User: The target is thiol peroxidase from Chlorobaculum tepidum.

Target sequence: MIMATITLKGNSIHTAGELPAVGSQLPAFTLVKSDLSEVSPADFAGKKLVLNIFPSLDTAVCAASVRRFNKEAGERGDAVVLCISADLPFAQGRFCTTEGLDNVVPLSVYRSPEFGLDYGLTITDGPLKGLLSRAVIVTDASGKVLYAEQVPEIVQEPDYDKALAALA

Starting binder: GSGRTWTILGITMSSPRELRRYLRLEEMEARLLRLIIRVWGALADQSDDELARLRRAYNRKNKRFLREIKRAIRRVRRELRAA

The predicted pose of the binder on its target:
């Protein structure tokens, strides 16, 4: 049984497994947009992807990450930023409207529990059990993983410089 | 009545079926938001000054938003009873 250990303010908690390996094809997904329609990787064919994954938009670190990737990656014509969490579609839509974030695609896993299992992201214990851990995955236009970061302390930001360098 | 629409927290609905879907999703969101307020509120009490201040501001915003969602849920329940 493979689990990853991360921390919540220094206390150990666990995830369902390991992230997709660099060099592998991104696992399939079907996730829900804020208008309740569904998307898969095929809907972004020909674009590099940034999967910005976190427990919830309603925390300061999650919001900061969405704003940073909206600006630094979302304004690129060759990339799409997917902001993935267990938040519900209406909440994600209101967040993006309130924050003026036009260059990211918020996606909800609420109908797709397999996403967190397939990506090794579901938190399996502690007070955030059932939510996604914090991670960043970057792919090329064919869906090959170029960068994968499991953030080891969930209240910390990802390494934006390394993630953005992978888009170069 | 027939042909009526509702716009609640920015979502426009035109049928009892849509109201029931809205209710289910907002109840789920309210549960998630209560969890976030509880967990991050505990962290804010234990954080340093800068991060603690930021987390407290988000907790205040989240508490206001939870009140709005609760009001929306109550309104939708009333509309469904009247329909």

Advisor: Every structure and every effect on binding discussed here is a computational prediction, not a measurement.

User: If Y22I and I36K were the only differences from the starting binder, would binding remain the same?

Advisor: No, it is predicted to decrease sharply. Binder Y22 originally rests on target F90, and I36 on target S56, D58 and T59. The candidate cannot be placed reliably, so neither substitution can be singled out. The starting binder remains the current lead.

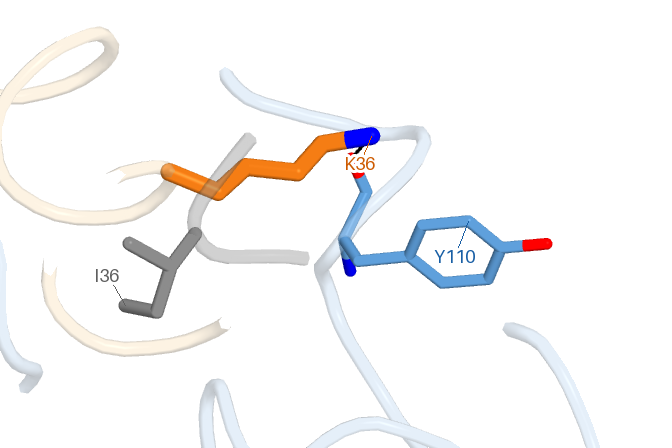
I36K near target Y110, with the old binder overlaid on the new pose, the old side chain gray, the new one orange and target residues blue. Each close-up shows one of several predicted models, with close polar atoms joined by dashes; the discussion ignores those that don't recur across predictions.

User: Can E26Y, E29N and Y58H be regarded as beneficial for engaging the target?

Advisor: No, together they are predicted to be very detrimental. They remove binder E26's salt bridge with target R94 and alter the side chains that meet target L88 and D58. Where the replacements would sit is uncertain.

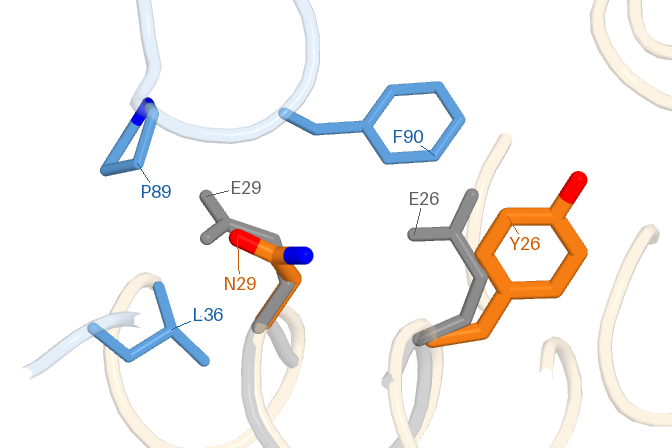
E29N and E26Y with target L36, P89 and F90, the old binder overlaid on the new pose.

User: Would one anticipate the N62Y candidate to bind less well than the current lead?

Advisor: Yes, much weaker binding is expected. Binder N62, on helix 2, hydrogen bonds to the backbone of target D58. No dependable pose emerges with tyrosine, but its long ring probably cannot reproduce the short amide's bond.

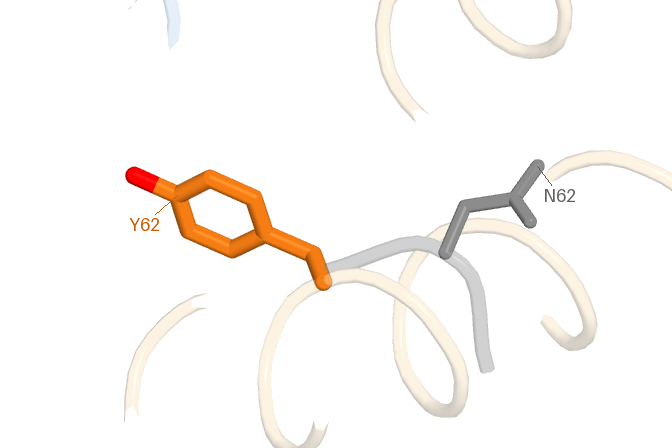
N62Y, with the old binder overlaid on the new pose.

User: In the model, do E26A and Y58Q tighten or loosen the complex?

Advisor: They loosen the modelled complex considerably. Binder A26 loses the salt bridge with target R94 and only grazes target L88 and F90. Binder Q58 still meets target D58 and T59, but not A60 and A63. Binder Y22 and L25 also lose target F90, which suggests that the disturbance spreads along helix 1.

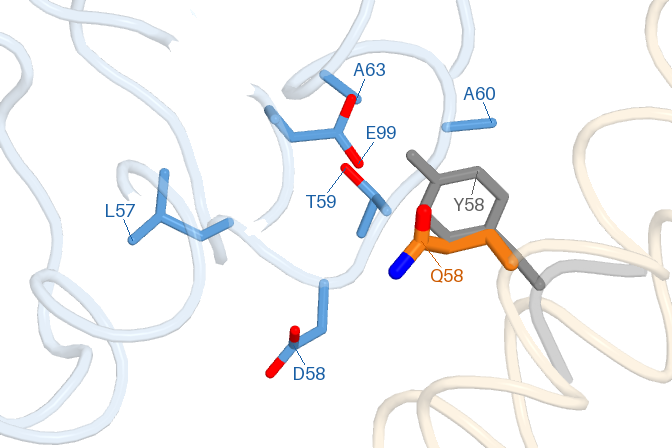
Y58Q with target D58, T59, A60 and A63.

User: If R21W, I36E and F65Y went into the binder, would the complex be more or less stable?

Advisor: Far less stable, by prediction. Binder R21 normally touches target L36, and binder F65 touches target R94. I36E puts an acid where isoleucine meets target D58, so repulsion is plausible, though there is no trustworthy structure to confirm it.

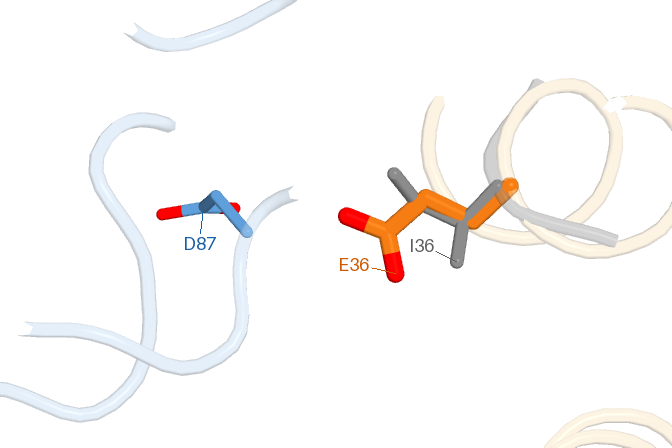
I36E with target D87, the old binder overlaid on the new pose.

User: If Y58Q and F65W were the only differences from the current lead, would binding remain the same?

Advisor: No, predicted binding falls steeply. Helix 2 loses the ring that lies along target D58, T59, A60 and A63, and gains a bulkier one where it meets target R94. The new arrangement is too uncertain to show which matters.

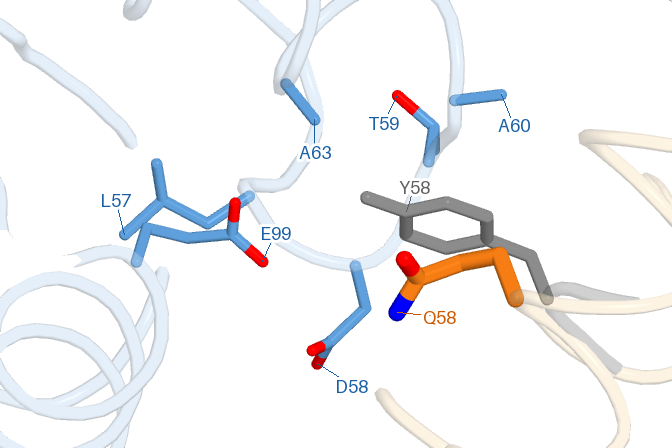
Y58Q with target L57, D58, T59, A60 and A63.

User: Can R21V and W40V be regarded as beneficial?

Advisor: No, the pair is computed to be strongly detrimental. Binder R21 reaches target L36, while W40 covers target T59 and L128. Valine is short and less suited to a helix, which may explain the loss, although the model settles on no clear placement.

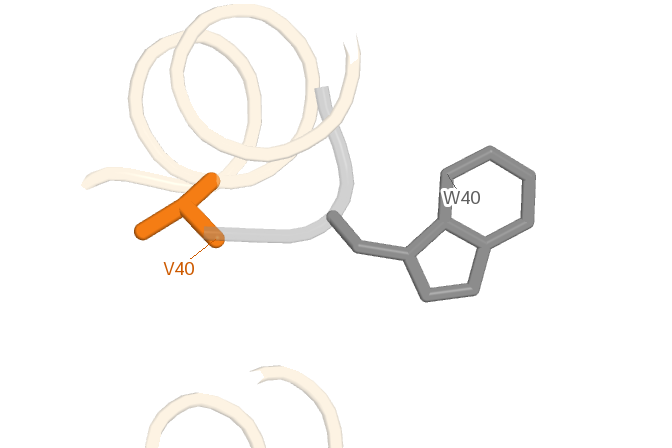
W40V, with the old binder overlaid on the new pose.

User: Would one anticipate the Y58N candidate to bind less well?

Advisor: No, better binding is predicted, and it becomes the current lead. Binder N58 gives up the tyrosine's broad packing, keeps target A60 and adds a hydrogen bond to the backbone of target D58. That bond appears to outweigh the lost packing, including that of binder L54 on target A60 and binder F65 on target R94.

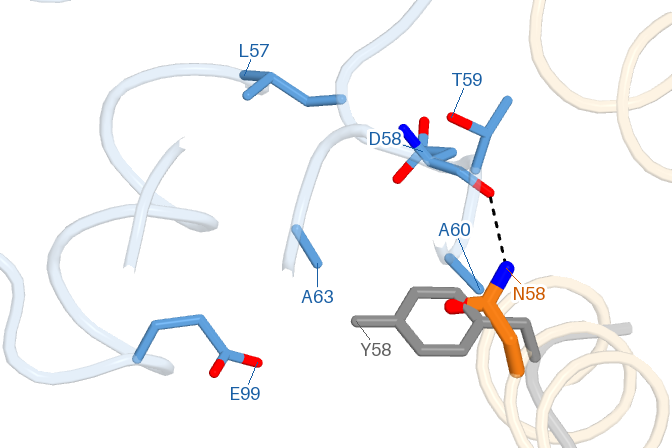
Y58N with target D58, T59, A60 and A63.

User: Do I11M, L25Y and L43D tighten or loosen the complex?

Advisor: They greatly loosen it in the model. Binder M11 keeps target F90, Y25 adds a hydrogen bond to target Y110, and D43 forms a salt bridge with target K9. However, binder L9, R21 and Y22 lose target R94, L36 and F90, respectively. The larger residue at binder position 25 may displace its neighbours from the target.

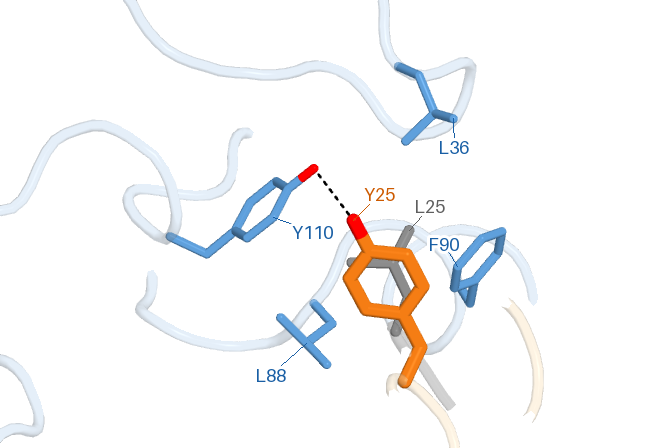
L25Y with target L36, L88, F90 and Y110.

User: If I11M and E29N went in, would the complex be more or less stable?

Advisor: Much less stable, according to the prediction. Binder I11 sits against target F90, and E29 hydrogen bonds to the backbone of target L88. Asparagine, one carbon shorter than glutamate, may not reach that backbone, but the pose is unreliable and I11M could contribute.

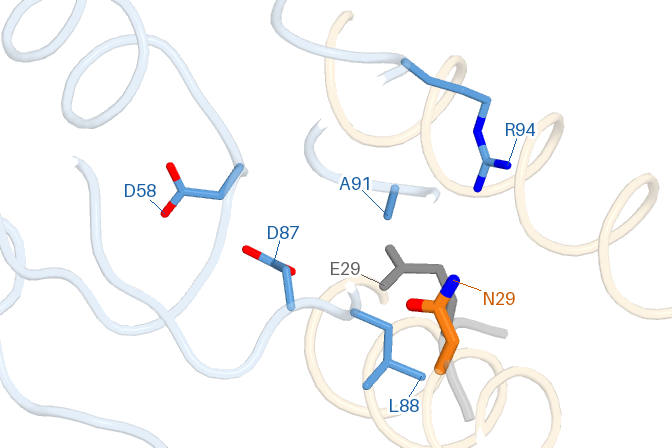
E29N with target D58, D87, L88 and A91.

User: If Y22F and E29Q were the only differences, would binding remain the same?

Advisor: No, it is predicted to increase, and both join the current lead. Binder F22 retains target F90 without the hydroxyl. Binder Q29 keeps the backbone bond to target L88, sheds a negative charge beside target D58 and D87, and hydrogen bonds to that D58. Relief of repulsion is the likely reason, though the two substitutions are not separated.

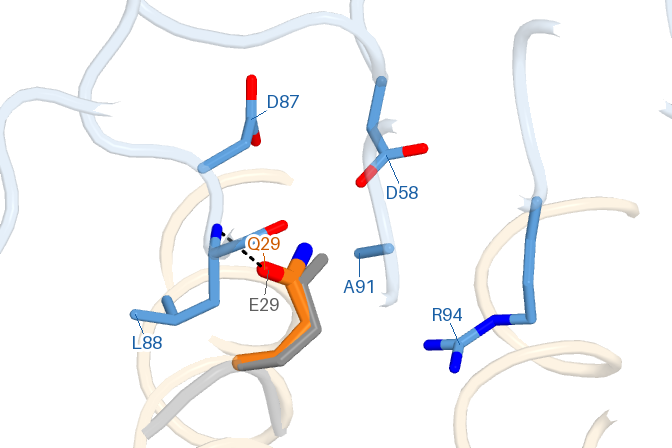
E29Q with target D58, D87, L88 and A91.

User: Can L32Y and N58K be regarded as beneficial?

Advisor: No, they are expected to be highly detrimental. Binder L32 fits against target D87 and L131, where tyrosine may be too large, and lysine may fail to replace binder N58's bond to the target backbone. Without a credible pose, both explanations are tentative.

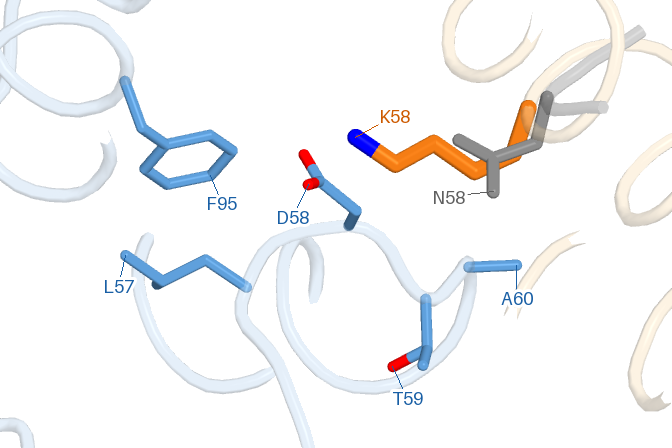
N58K with target D58, T59, A60 and F95.

User: Would one anticipate a candidate with I11Y, W40F and R55D to bind less well?

Advisor: No, slightly better binding is predicted, so all three enter the current lead. On binder strand 2, Y11 keeps target F90, bonds to its backbone and reaches target R94. Binder F40 holds target T59 and L128 and adds target L8. R55D removes a positive charge near target K9, leaving an aspartate that just brushes target A60. Any of these could supply the small gain.

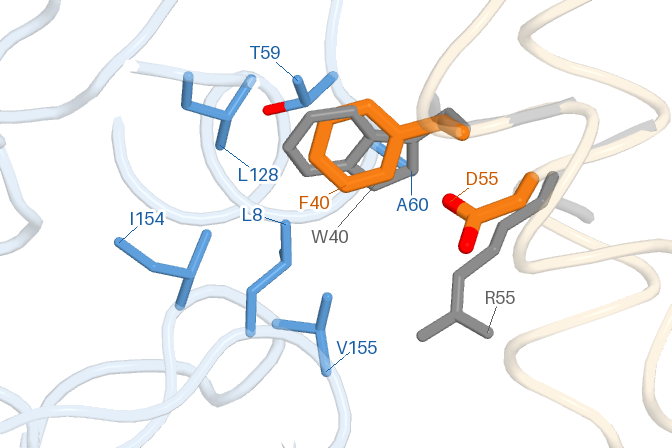
W40F and R55D with target L8, T59, A60 and L128.

User: Do R4K and F22M tighten or loosen the complex?

Advisor: Neither; modelled binding is about the same, and the current lead stays. Binder position 4 lies in a loop and makes no lasting target contact with either residue. Binder M22 meets target F90 as phenylalanine does, suggesting that this contact needs no aromatic ring.

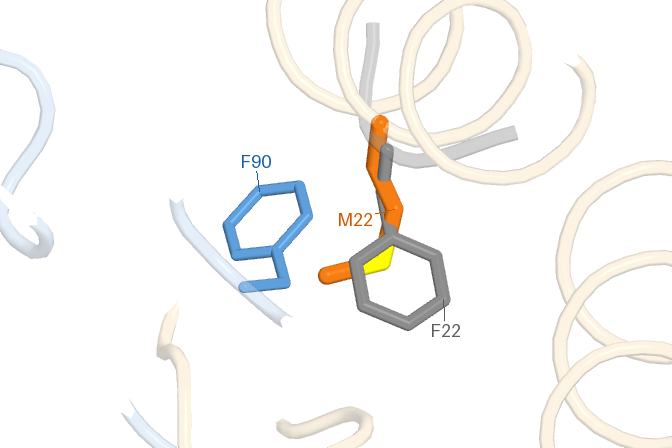
F22M with target F90.

User: If M28L, L33F and N58L went in, would the complex be more or less stable?

Advisor: Less stable, in the prediction. Binder L28 and F33 preserve the contacts with target L88 and D58, respectively. Binder L58 lies against target D58, T59 and A60, but its side chain cannot hydrogen bond, and binder Q29 also loses its bond to target D58. Extra packing seems a poor exchange for those polar contacts.

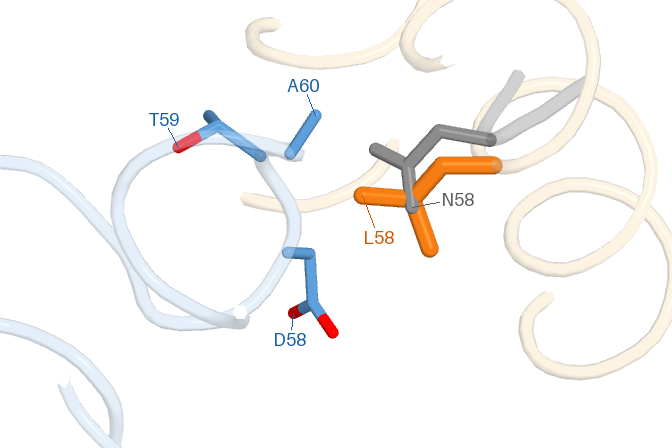
N58L with target D58, T59 and A60.

User: With Y11F, Q29H and I69M as the only differences, would binding remain the same?

Advisor: Yes, predicted binding is comparable, so the current lead is kept. Binder F11 loses the backbone bond but still contacts target F90 and R94. Binder H29 preserves the hydrogen bonds to target D58 and L88, apparently standing in for glutamine. Binder M69, like isoleucine, hardly reaches target R94.

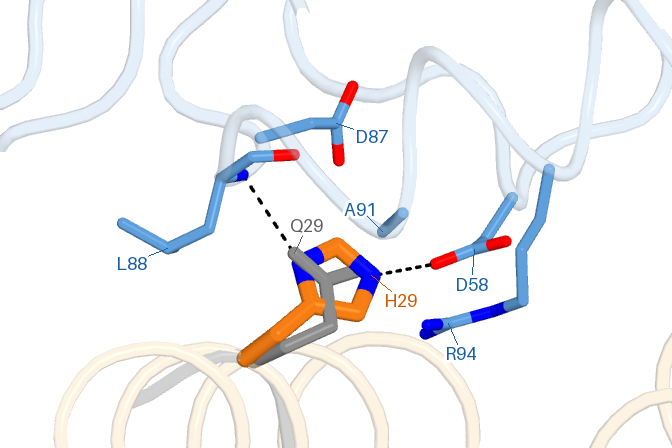
Q29H with target D58, D87, L88 and A91.

User: Can L25W, I36D and I69Y be regarded as beneficial?

Advisor: No, the predicted effect is severely detrimental. Binder D36 hydrogen bonds to target S56 but brings a negative charge beside target D58. Binder W25 trades target L88 for target L36, and binder Y69 bonds to target R94 while binder Y11 loses touch with it. Repulsion and added bulk plausibly outweigh the new bonds.

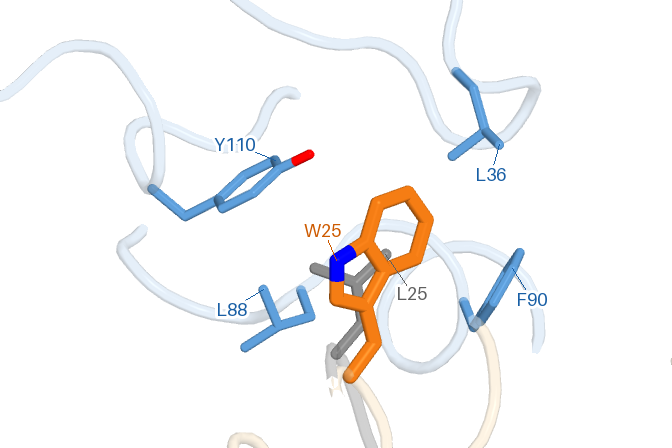
L25W with target L36, L88, F90 and Y110.

User: Which candidate ranks best overall?

Advisor: The one carrying I11Y, Y22F, E29Q, W40F, R55D and Y58N. It is predicted to bind far better than the starting binder, with a confidently modelled interface.

Final sequence: GSGRTWTILGYTMSSPRELRRFLRLEEMQARLLRLIIRVFGALADQSDDELARLDRANNRKNKRFLREIKRAIRRVRRELRAA

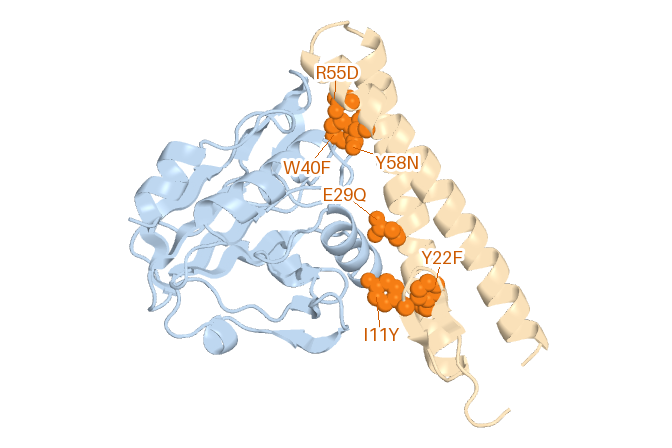
The whole final complex, with the target pale blue, the binder pale orange and side chains that differ from the start as orange spheres.

User: What does this target want from a binder?

Advisor: The predictions favor a largely hydrophobic face on helix 1. Binder F22, L25 and M28 cover the patch formed by target L88, F90 and Y110, helped by an aromatic residue at binder position 11. Binder L32, L33, I36, V39 and F40 continue across target D58, T59, L128 and L131. Methionine appears acceptable at binder position 22, and either tryptophan or phenylalanine at 40.

Around target D58, they favor uncharged hydrogen bonding groups: asparagine at binder positions 58 and 62 to meet the backbone, and glutamine or histidine at 29. Binder E26 supplies a salt bridge to target R94. The evidence is clearest at binder positions 58 and 62, where substitutions appear alone.

The predictions argue against tyrosine at binder position 62. Less certainly, because the substitutions come in groups, they disfavor a charge at 36, an acid or a shorter amide at 29, large rings at 25 or 32, valine at 40, and loss of the acid at 26.